Engineer: How does a nanobody cover a patch of greasy side chains while satisfying the charges and polar groups scattered around it? That is the problem on the DUF1795 domain-containing protein from Frischella perrara, at a site where helices meet strands and loops.

Target: MNQQAQLYTYQFNEGQLILPEAYQDDSVQILKLPHKQANLIITRTILKAQQTEDSYFKQQIALLKKEMRHLIVGDRVMTTLGGEKAIEAKQVQIQFENKGVVLYQFLLTTVRPDSSHLLVLTYSQPRPLTEADNQCWQAIKDSFIPA

Starting nanobody: QVQLVESGGGSVQAGGSLRLSCAASGNTSSVKSYGWFRQAPGKEREGVAALNIVMDFTYYADSVKGRFTVSLDNAKNTVYLQMNSLKPEDTALYYCAASSRFYPYGSREPEDYDYWGQGTQVTVSA

Predicted starting complex, target first:
């Protein structure tokens, strides 16, 4: 009888664990790309009951407008995360000055259907985004395989 | 859960300095942001400073920029607010707050913070 043999497996870089109950993954991944001199940051959050992906984004842009110098926000566009069975996402290019350094970013958000779980991918570098950076970003997005 | 305990408040003359401390305990590994808020009598609680731990962004209210500095000592799980060039209008009850929710650029809105300290009084006399 065991379903408890319903295993709650958590996989991570070093291996896997079996947990005694279902879990919520609140982890953050910060991946440094040393040859690109860039960071890829992968984060998760749960939207509040009155919050949507769009209102979440709007709040964040409002903060940048209030607090950061030299803010430029590109068009927020629909895109895909993944290849053949890609999921829909929204992305924007953002640049702003933080502590004397201008950061150039791709910010991508996606929310799973029927949930409030938001996935955020942030590609960030201290240099203007070039066509090569766009191609790198596109390859990262195309490589996504949903669990 | 996260518990926050502020200290370092007190009375000081205008132009002086104080350093507030906020000791965090409990499940502090889940914290994505720390913030300092203040509430003067008869006024709404306002965000003074915020630290997004994940992205390492710091934010300050316009009224304190250049005078206040927020920092984190990871080894002690302690957040500091260094307050220089204090003015009488800085008089308030100061709160430390923490959020386990992620916002890429942070937040200074009280409703985005899940855990709160009891507050420490700062009084600045003319």
């Amino acid at each position: 009888m065991n379903q408890q043999a319903q295993l709650y497996t958590y996989q991570f870089n070093e291996g896997q664990l079996i947990l005694p109950e279902a879990y919520q993954d609140d982890s953050v991944q910060i991946l440094k790309l040393p040859h690109k001199q860039a960071n890829l940051i992968i984060t998760r959050t749960i939207l509040k009951a009155q919050q949507t992906e769009d209102s979440y984004f709007k709040q964040q842009i409002a903060l940048l407008k209030k607090e950061m110098r030299h803010l430029i926000v590109g068009d927020r566009v629909m895109t895909t995360l993944g290849g053949e069975k890609a999921i829909e996402a929204k992305q924007v290019q953002i640049q702003f000055e933080n502590k004397g350094v201008v950061l150039y970013q791709f910010l991508l958000t996606t929310v799973r259907p029927d949930s409030s779980h938001l996935l955020v991918l942030t590609y960030s570098q201290p240099r203007p985004l070039t066509e090569a950076d766009n191609q790198c970003w596109q390859a990262i997005k195309d490589s996504f395989i949903p669990a | 859960q996260v518990q926050l305990v502020e200290s370092g408040g007190g009375s000081v003359q205008a132009g002086g300095s104080l350093r507030l401390s906020c000791a965090a305990s409990g499940n502090t590994s889940s914290v994505k942001s720390y913030g300092w808020f203040r509430q003067a009598p008869g006024k709404e609680r306002e965000g003074v400073a915020a630290l997004n731990i994940v992205m390492d962004f710091t934010y300050y209210a316009d009224s304190v920029k250049g005078r206040f500095t927020v920092s984190l000592d990871n080894a002690k799980n302690t957040v500091y607010l260094q307050m220089n060039s204090l003015k009488p209008e800085d008089t308030a009850l100061y709160y430390c707050a923490a959020s386990s929710r992620f916002y890429p650029y942070g937040s200074r809105e009280p409703e985005d913070y899940d855990y709160w300290g009891q507050g420490t009084q700062v009084t600045v006399s003319a």

Analyst: The structures and outcomes here are unverified predictions, not measurements. Numbering runs sequentially along each chain, with no antibody scheme. Each round is compared with the incumbent, the best design so far.

Engineer: If Y103F is made in CDR3, does predicted binding suffer?

Analyst: Yes, it suffers. The binder's Phe103 rests against target Tyr56 and Gln60 just as tyrosine does, so the contacts don't explain the drop. This position may prefer a polar tip.

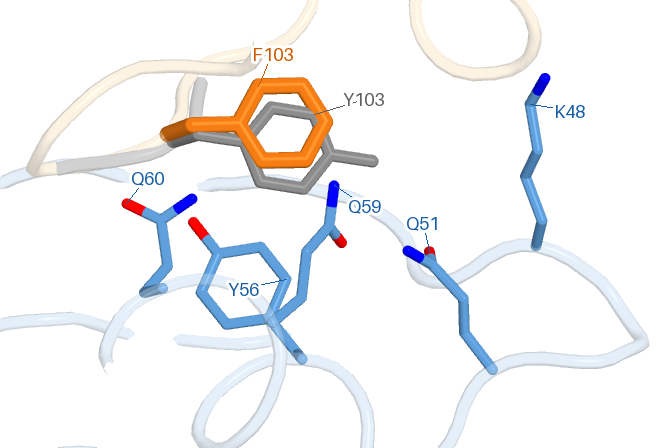
Y103F near target Tyr56 and Gln60, with the old side chain gray, the new one orange and target residues blue. Only one of the repeated predictions is pictured each time, with dashes for its possible hydrogen bonds; the discussion ignores those that don't recur across predictions.

Engineer: Is modelled binding diminished in the K32Y variant, in CDR1?

Analyst: Yes, diminished. Tyrosine keeps lysine's hydrogen bond to the backbone of target Asp26 and its contact with Val28. Elsewhere, binder Val54 leaves target Val28 and binder Pro104 leaves target Leu107, so the cost may be indirect.

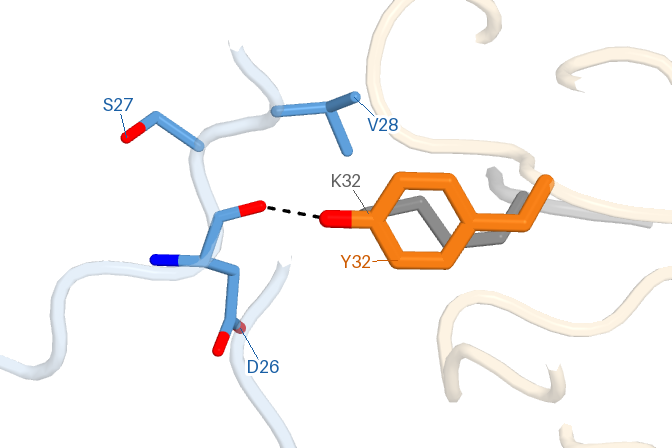
K32Y beside target Asp26, Ser27 and Val28.

Engineer: Would F57I, in CDR2, be expected to mature affinity?

Analyst: No, it is predicted to erode affinity. The binder's Phe57 lies against target Phe96, Asn98 and Leu103. Isoleucine misses Leu103, suggesting that a smaller hydrophobic group cannot span this patch.

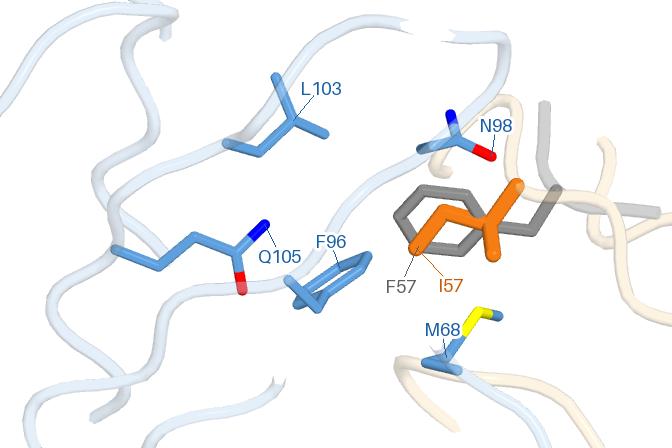
F57I with target Phe96, Asn98 and Leu103.

Engineer: Comment on whether F57S favours or disfavours modelled binding.

Analyst: It strongly disfavours it, and no reliable complex emerges. Small, polar serine presumably leaves bare the surface that isoleucine still partly covers.

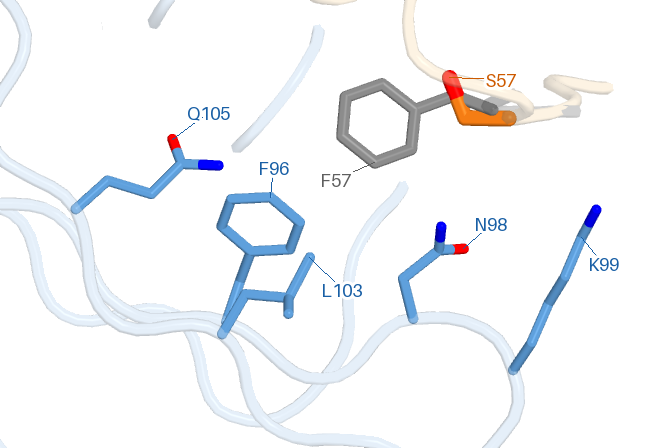
F57S with target Phe96, Asn98 and Leu103.

Engineer: Rate M55W, in CDR2, as positive, negative or null for predicted affinity.

Analyst: Strongly negative, most likely. The binder's Met55 fits against Ile41 and Thr122 on the target's strands. With tryptophan the placement becomes uncertain, perhaps because a rigid double ring cannot follow a flexible chain into that space.

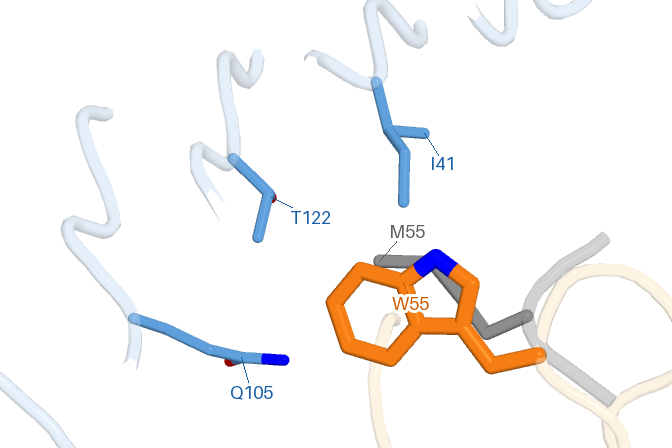
M55W near target Ile41 and Thr122.

Engineer: Would the D56Y variant, also in CDR2, be predicted to bind less well than the incumbent?

Analyst: Yes, less well. The binder's Asp56 forms a salt bridge with target Lys99, which tyrosine only grazes. Binder Phe102 gains a backbone hydrogen bond to target Thr45, but that apparently doesn't repay the lost charge pair.

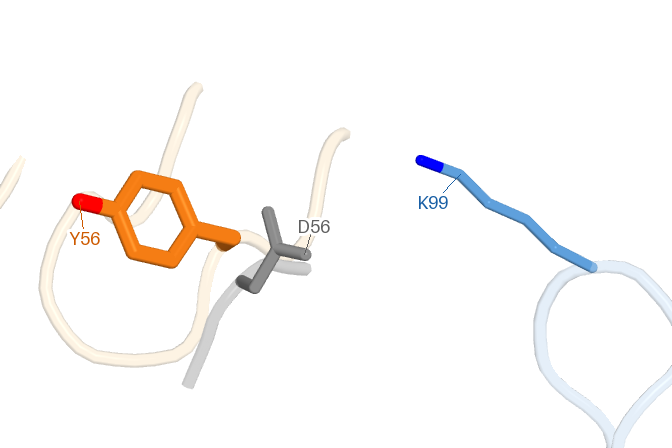
D56Y beside target Lys99.

Engineer: If M55Y+R108L is made, does computed binding suffer?

Analyst: Yes, severely, with no trustworthy arrangement to inspect. Met55 is again swapped for a ring, while CDR3 gives up Arg108, which pairs with target Glu67 but sits near the like-charged Lys66. The result echoes M55W, though this round cannot separate the mutations.

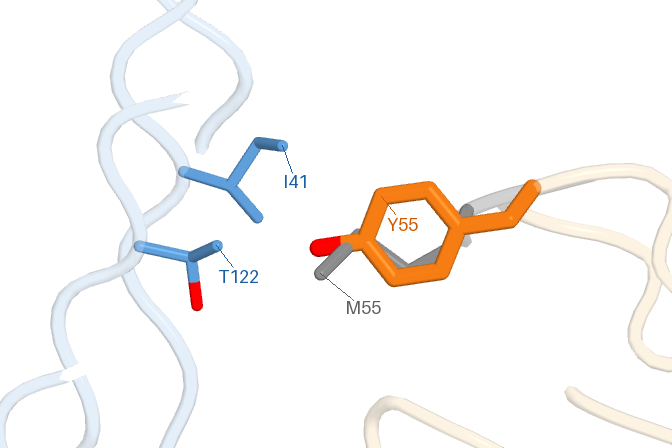
M55Y near target Ile41 and Thr122.

Engineer: Is predicted binding diminished in the F102Q+P104L variant, both in CDR3?

Analyst: No, it is enhanced, and this becomes the incumbent. Binder Gln102 keeps phenylalanine's contact with target Thr43, adds Val28, and shifts its backbone hydrogen bond from Tyr56 to Thr45. Binder Leu104 retains proline's packing on target Tyr56, Gln60 and Leu107 and adds a backbone hydrogen bond to Tyr56, plausibly through the NH that proline lacks. Some packing is lost elsewhere, and neither mutation can take sole credit.

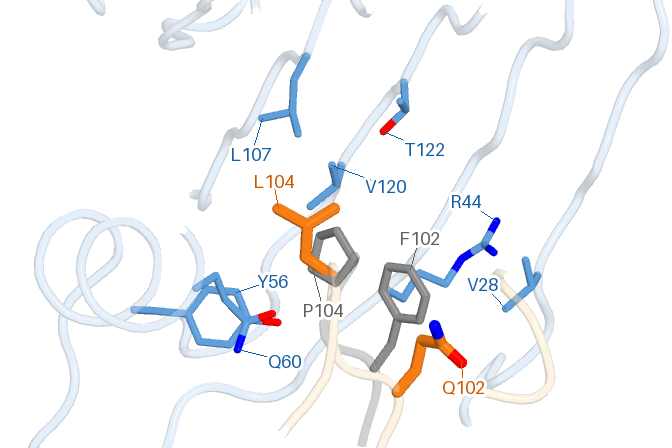
F102Q+P104L among target Val28, Arg44, Tyr56, Gln60 and Leu107.

Engineer: Would Y105R+G106T, in CDR3, count as affinity-maturing in the predictions?

Analyst: No, modelled affinity erodes sharply, and the docking is unresolved. In the incumbent, both binder positions make backbone hydrogen bonds to target Gln60, while Tyr105 lies against target Leu64 and Phe96 and hydrogen-bonds to Gln105. A charge on that greasy surface, added bulk at the glycine, or both could be responsible.

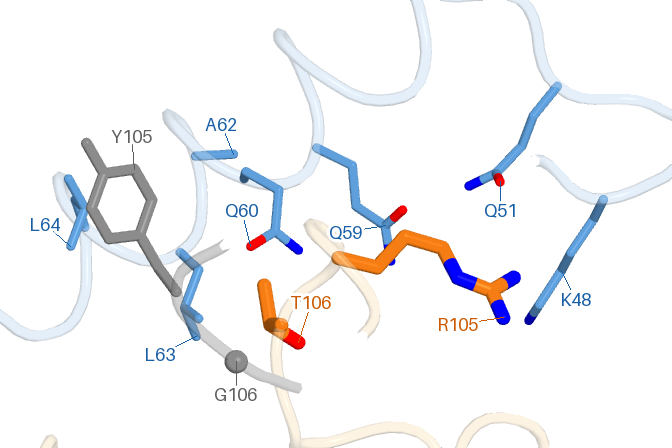
Y105R+G106T laid onto the earlier design's pose, near target Gln60, Leu63 and Leu64.

Engineer: Does G106S alone favour or disfavour computed binding?

Analyst: It strongly disfavours it. The backbone bond to target Gln60 survives, but binder Phe57 loses target Leu103 and binder Tyr59 loses target Met68. Even a small side chain may shift how the loop seats against the helix.

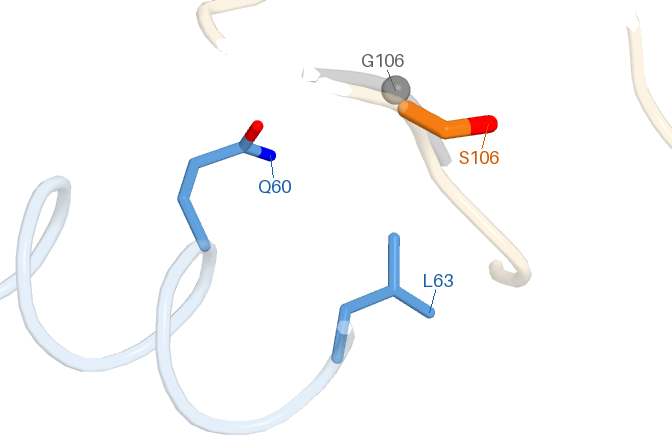
G106S beside target Gln60 and Leu63.

Engineer: How does Y103E rate for predicted affinity?

Analyst: Positive, most likely, and it joins the incumbent. Binder Glu103 trades ring packing for a hydrogen bond to target Tyr56. Neighbouring Gln102 gains hydrogen bonds to the target backbone at Asp26, Ser27 and Arg44. Together with Y103F, this suggests that polarity matters more here than a ring.

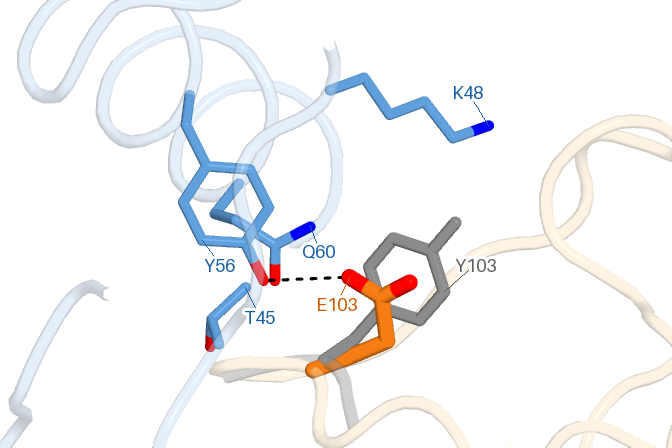
Y103E with target Thr45, Lys48, Tyr56 and Gln60.

Engineer: Would K32Y+L104I be expected to bind less well than the incumbent?

Analyst: No, it is predicted to bind better, and both mutations are kept. Binder Tyr32 holds target Val28 and restores the bond to the Asp26 backbone, which lysine no longer makes in the incumbent. Binder Ile104 matches leucine's contacts with target Tyr56, Gln60, Leu107 and Val120. Since K32Y alone sets the starting design back, either isoleucine supplies the gain or tyrosine's value depends on its surroundings.

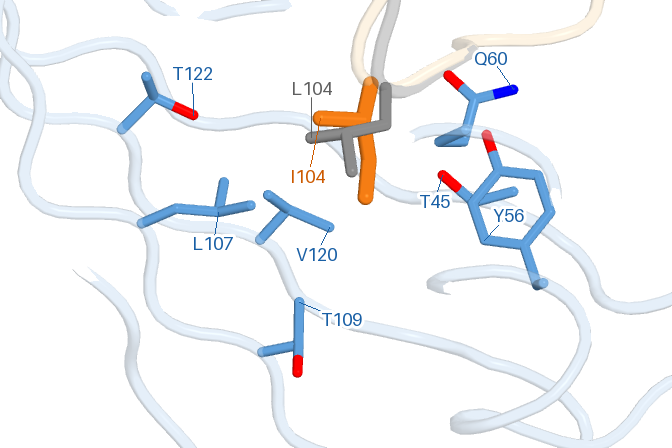
L104I among target Tyr56, Gln60, Leu107 and Val120.

Engineer: If R108L is made by itself, does modelled binding suffer?

Analyst: No, it holds about steady, and the incumbent stays. Leucine makes no lasting target contact. Losing the salt bridge to target Glu67 may be offset by relieving repulsion from Lys66. That points to M55Y as the likelier cause in the earlier pair, although the background differs.

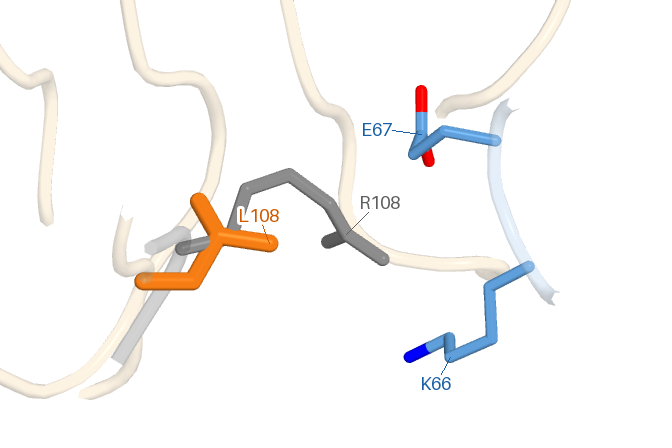
R108L near target Lys66 and Glu67.

Engineer: Is computed binding diminished in the Y105G variant?

Analyst: Yes, greatly. Glycine keeps the backbone bond to target Gln60 but surrenders the ring's packing on Gln60, Leu64, Ile94, Phe96 and Leu107, plus the hydrogen bond to target Gln105. The tyrosine appears to be an anchor bridging helix and strands.

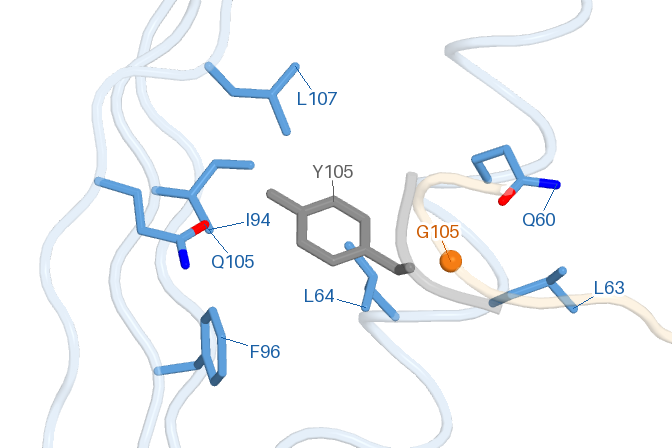
Y105G with target Gln60, Leu64, Ile94, Phe96, Gln105 and Leu107.

Engineer: Would Q102Y be considered affinity-maturing, as modelled?

Analyst: No, it erodes predicted affinity. Tyrosine touches target Thr43 and keeps the backbone bond to Thr45, but forfeits glutamine's bonds to the Asp26, Ser27 and Arg44 backbone. Binder Ile104 also slips off target Gln60 and Leu107. An amide seems better suited to these exposed backbone groups.

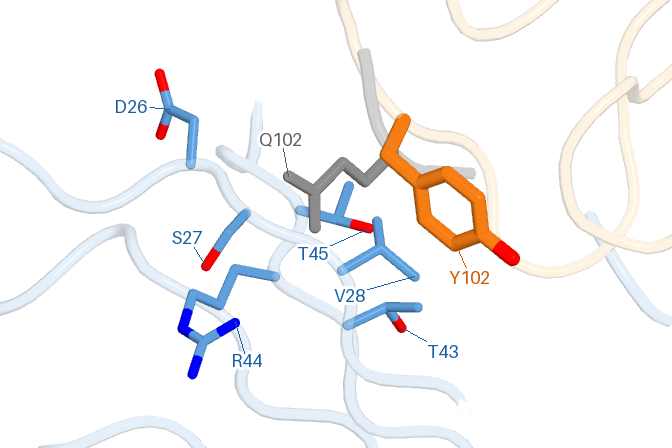
Q102Y near target Asp26, Ser27, Thr43, Arg44 and Thr45.

Engineer: Comment on whether I104R favours or disfavours predicted binding.

Analyst: It strongly disfavours it. Arginine reaches target Ile41 and hydrogen-bonds to Thr122, but stops packing against Tyr56, Gln60 and Leu107, while binder Met55 loses target Thr122. It probably buries an unpaired charge and crowds the methionine.

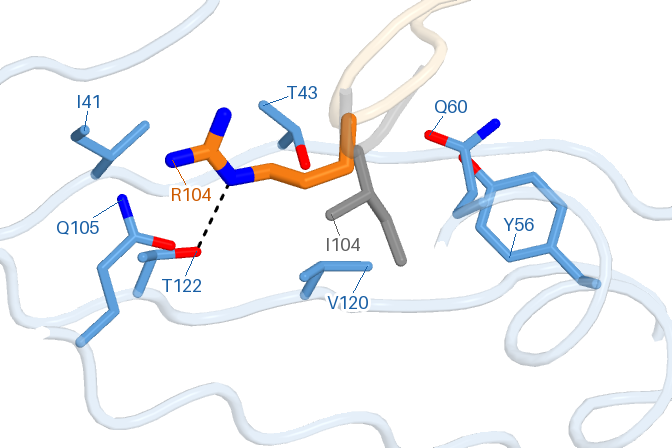
I104R among target Ile41, Tyr56, Gln60, Val120 and Thr122.

Engineer: Rate Q102F+R108L for expected affinity.

Analyst: Negative, most likely. Like tyrosine, binder Phe102 gives up the bonds to the backbone of target Asp26, Ser27 and Arg44, while Leu108 only brushes target Glu67. Because R108L alone changes little, the phenylalanine is the probable cause.

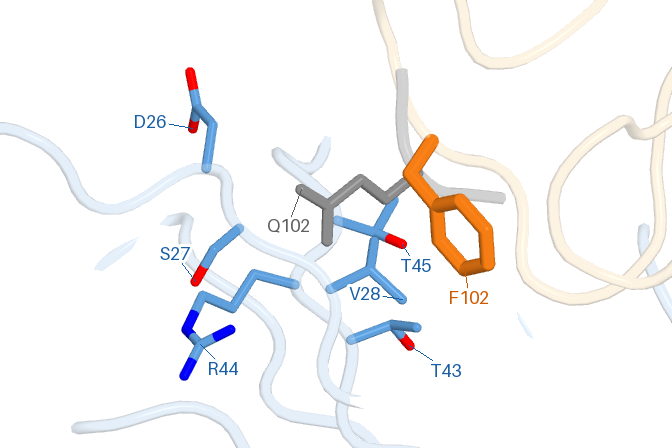
Q102F near target Asp26, Ser27, Thr43, Arg44 and Thr45.

Engineer: Which design comes out best overall?

Analyst: The one carrying K32Y+F102Q+Y103E+P104I. It is predicted to bind far better than the start, with a confidently modelled interface.

Final nanobody: QVQLVESGGGSVQAGGSLRLSCAASGNTSSVYSYGWFRQAPGKEREGVAALNIVMDFTYYADSVKGRFTVSLDNAKNTVYLQMNSLKPEDTALYYCAASSRQEIYGSREPEDYDYWGQGTQVTVSA

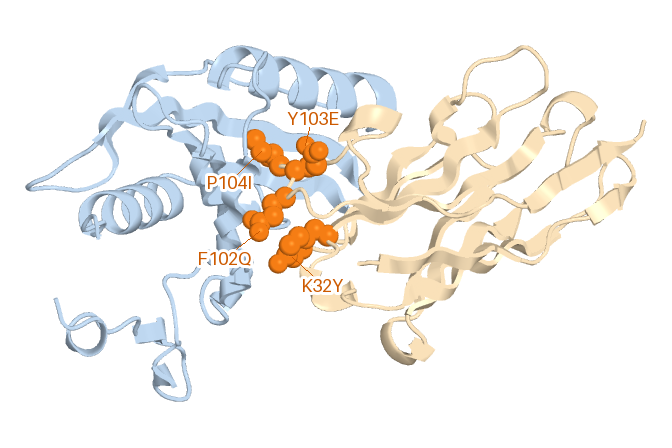
The whole final complex, with the target pale blue, the binder pale orange and side chains that differ from the start as orange spheres.

Engineer: What does this target want from a binder?

Analyst: The predictions favour a well-fitted hydrophobic core. On the binder, that means Tyr105 across target Leu64, Ile94 and Phe96, an aliphatic residue at 104 against target Leu107 and Val120, Phe57 over target Phe96 and Leu103, and flexible Met55 by target Ile41. Glycine at 106 appears to let CDR3 sit close to the helix.

Around that core, they favour specific polar partners: Gln102 for the target's exposed backbone, Glu103 for target Tyr56, and Asp56 for target Lys99. Binder Tyr32 is supported only in combination, and Arg108 looks dispensable.

They weigh against rings at binder positions 55 and 102, smaller side chains at 57 or 105, arginine at 104, adding a side chain at 106, and losing the charge at 56 or the polarity at 103.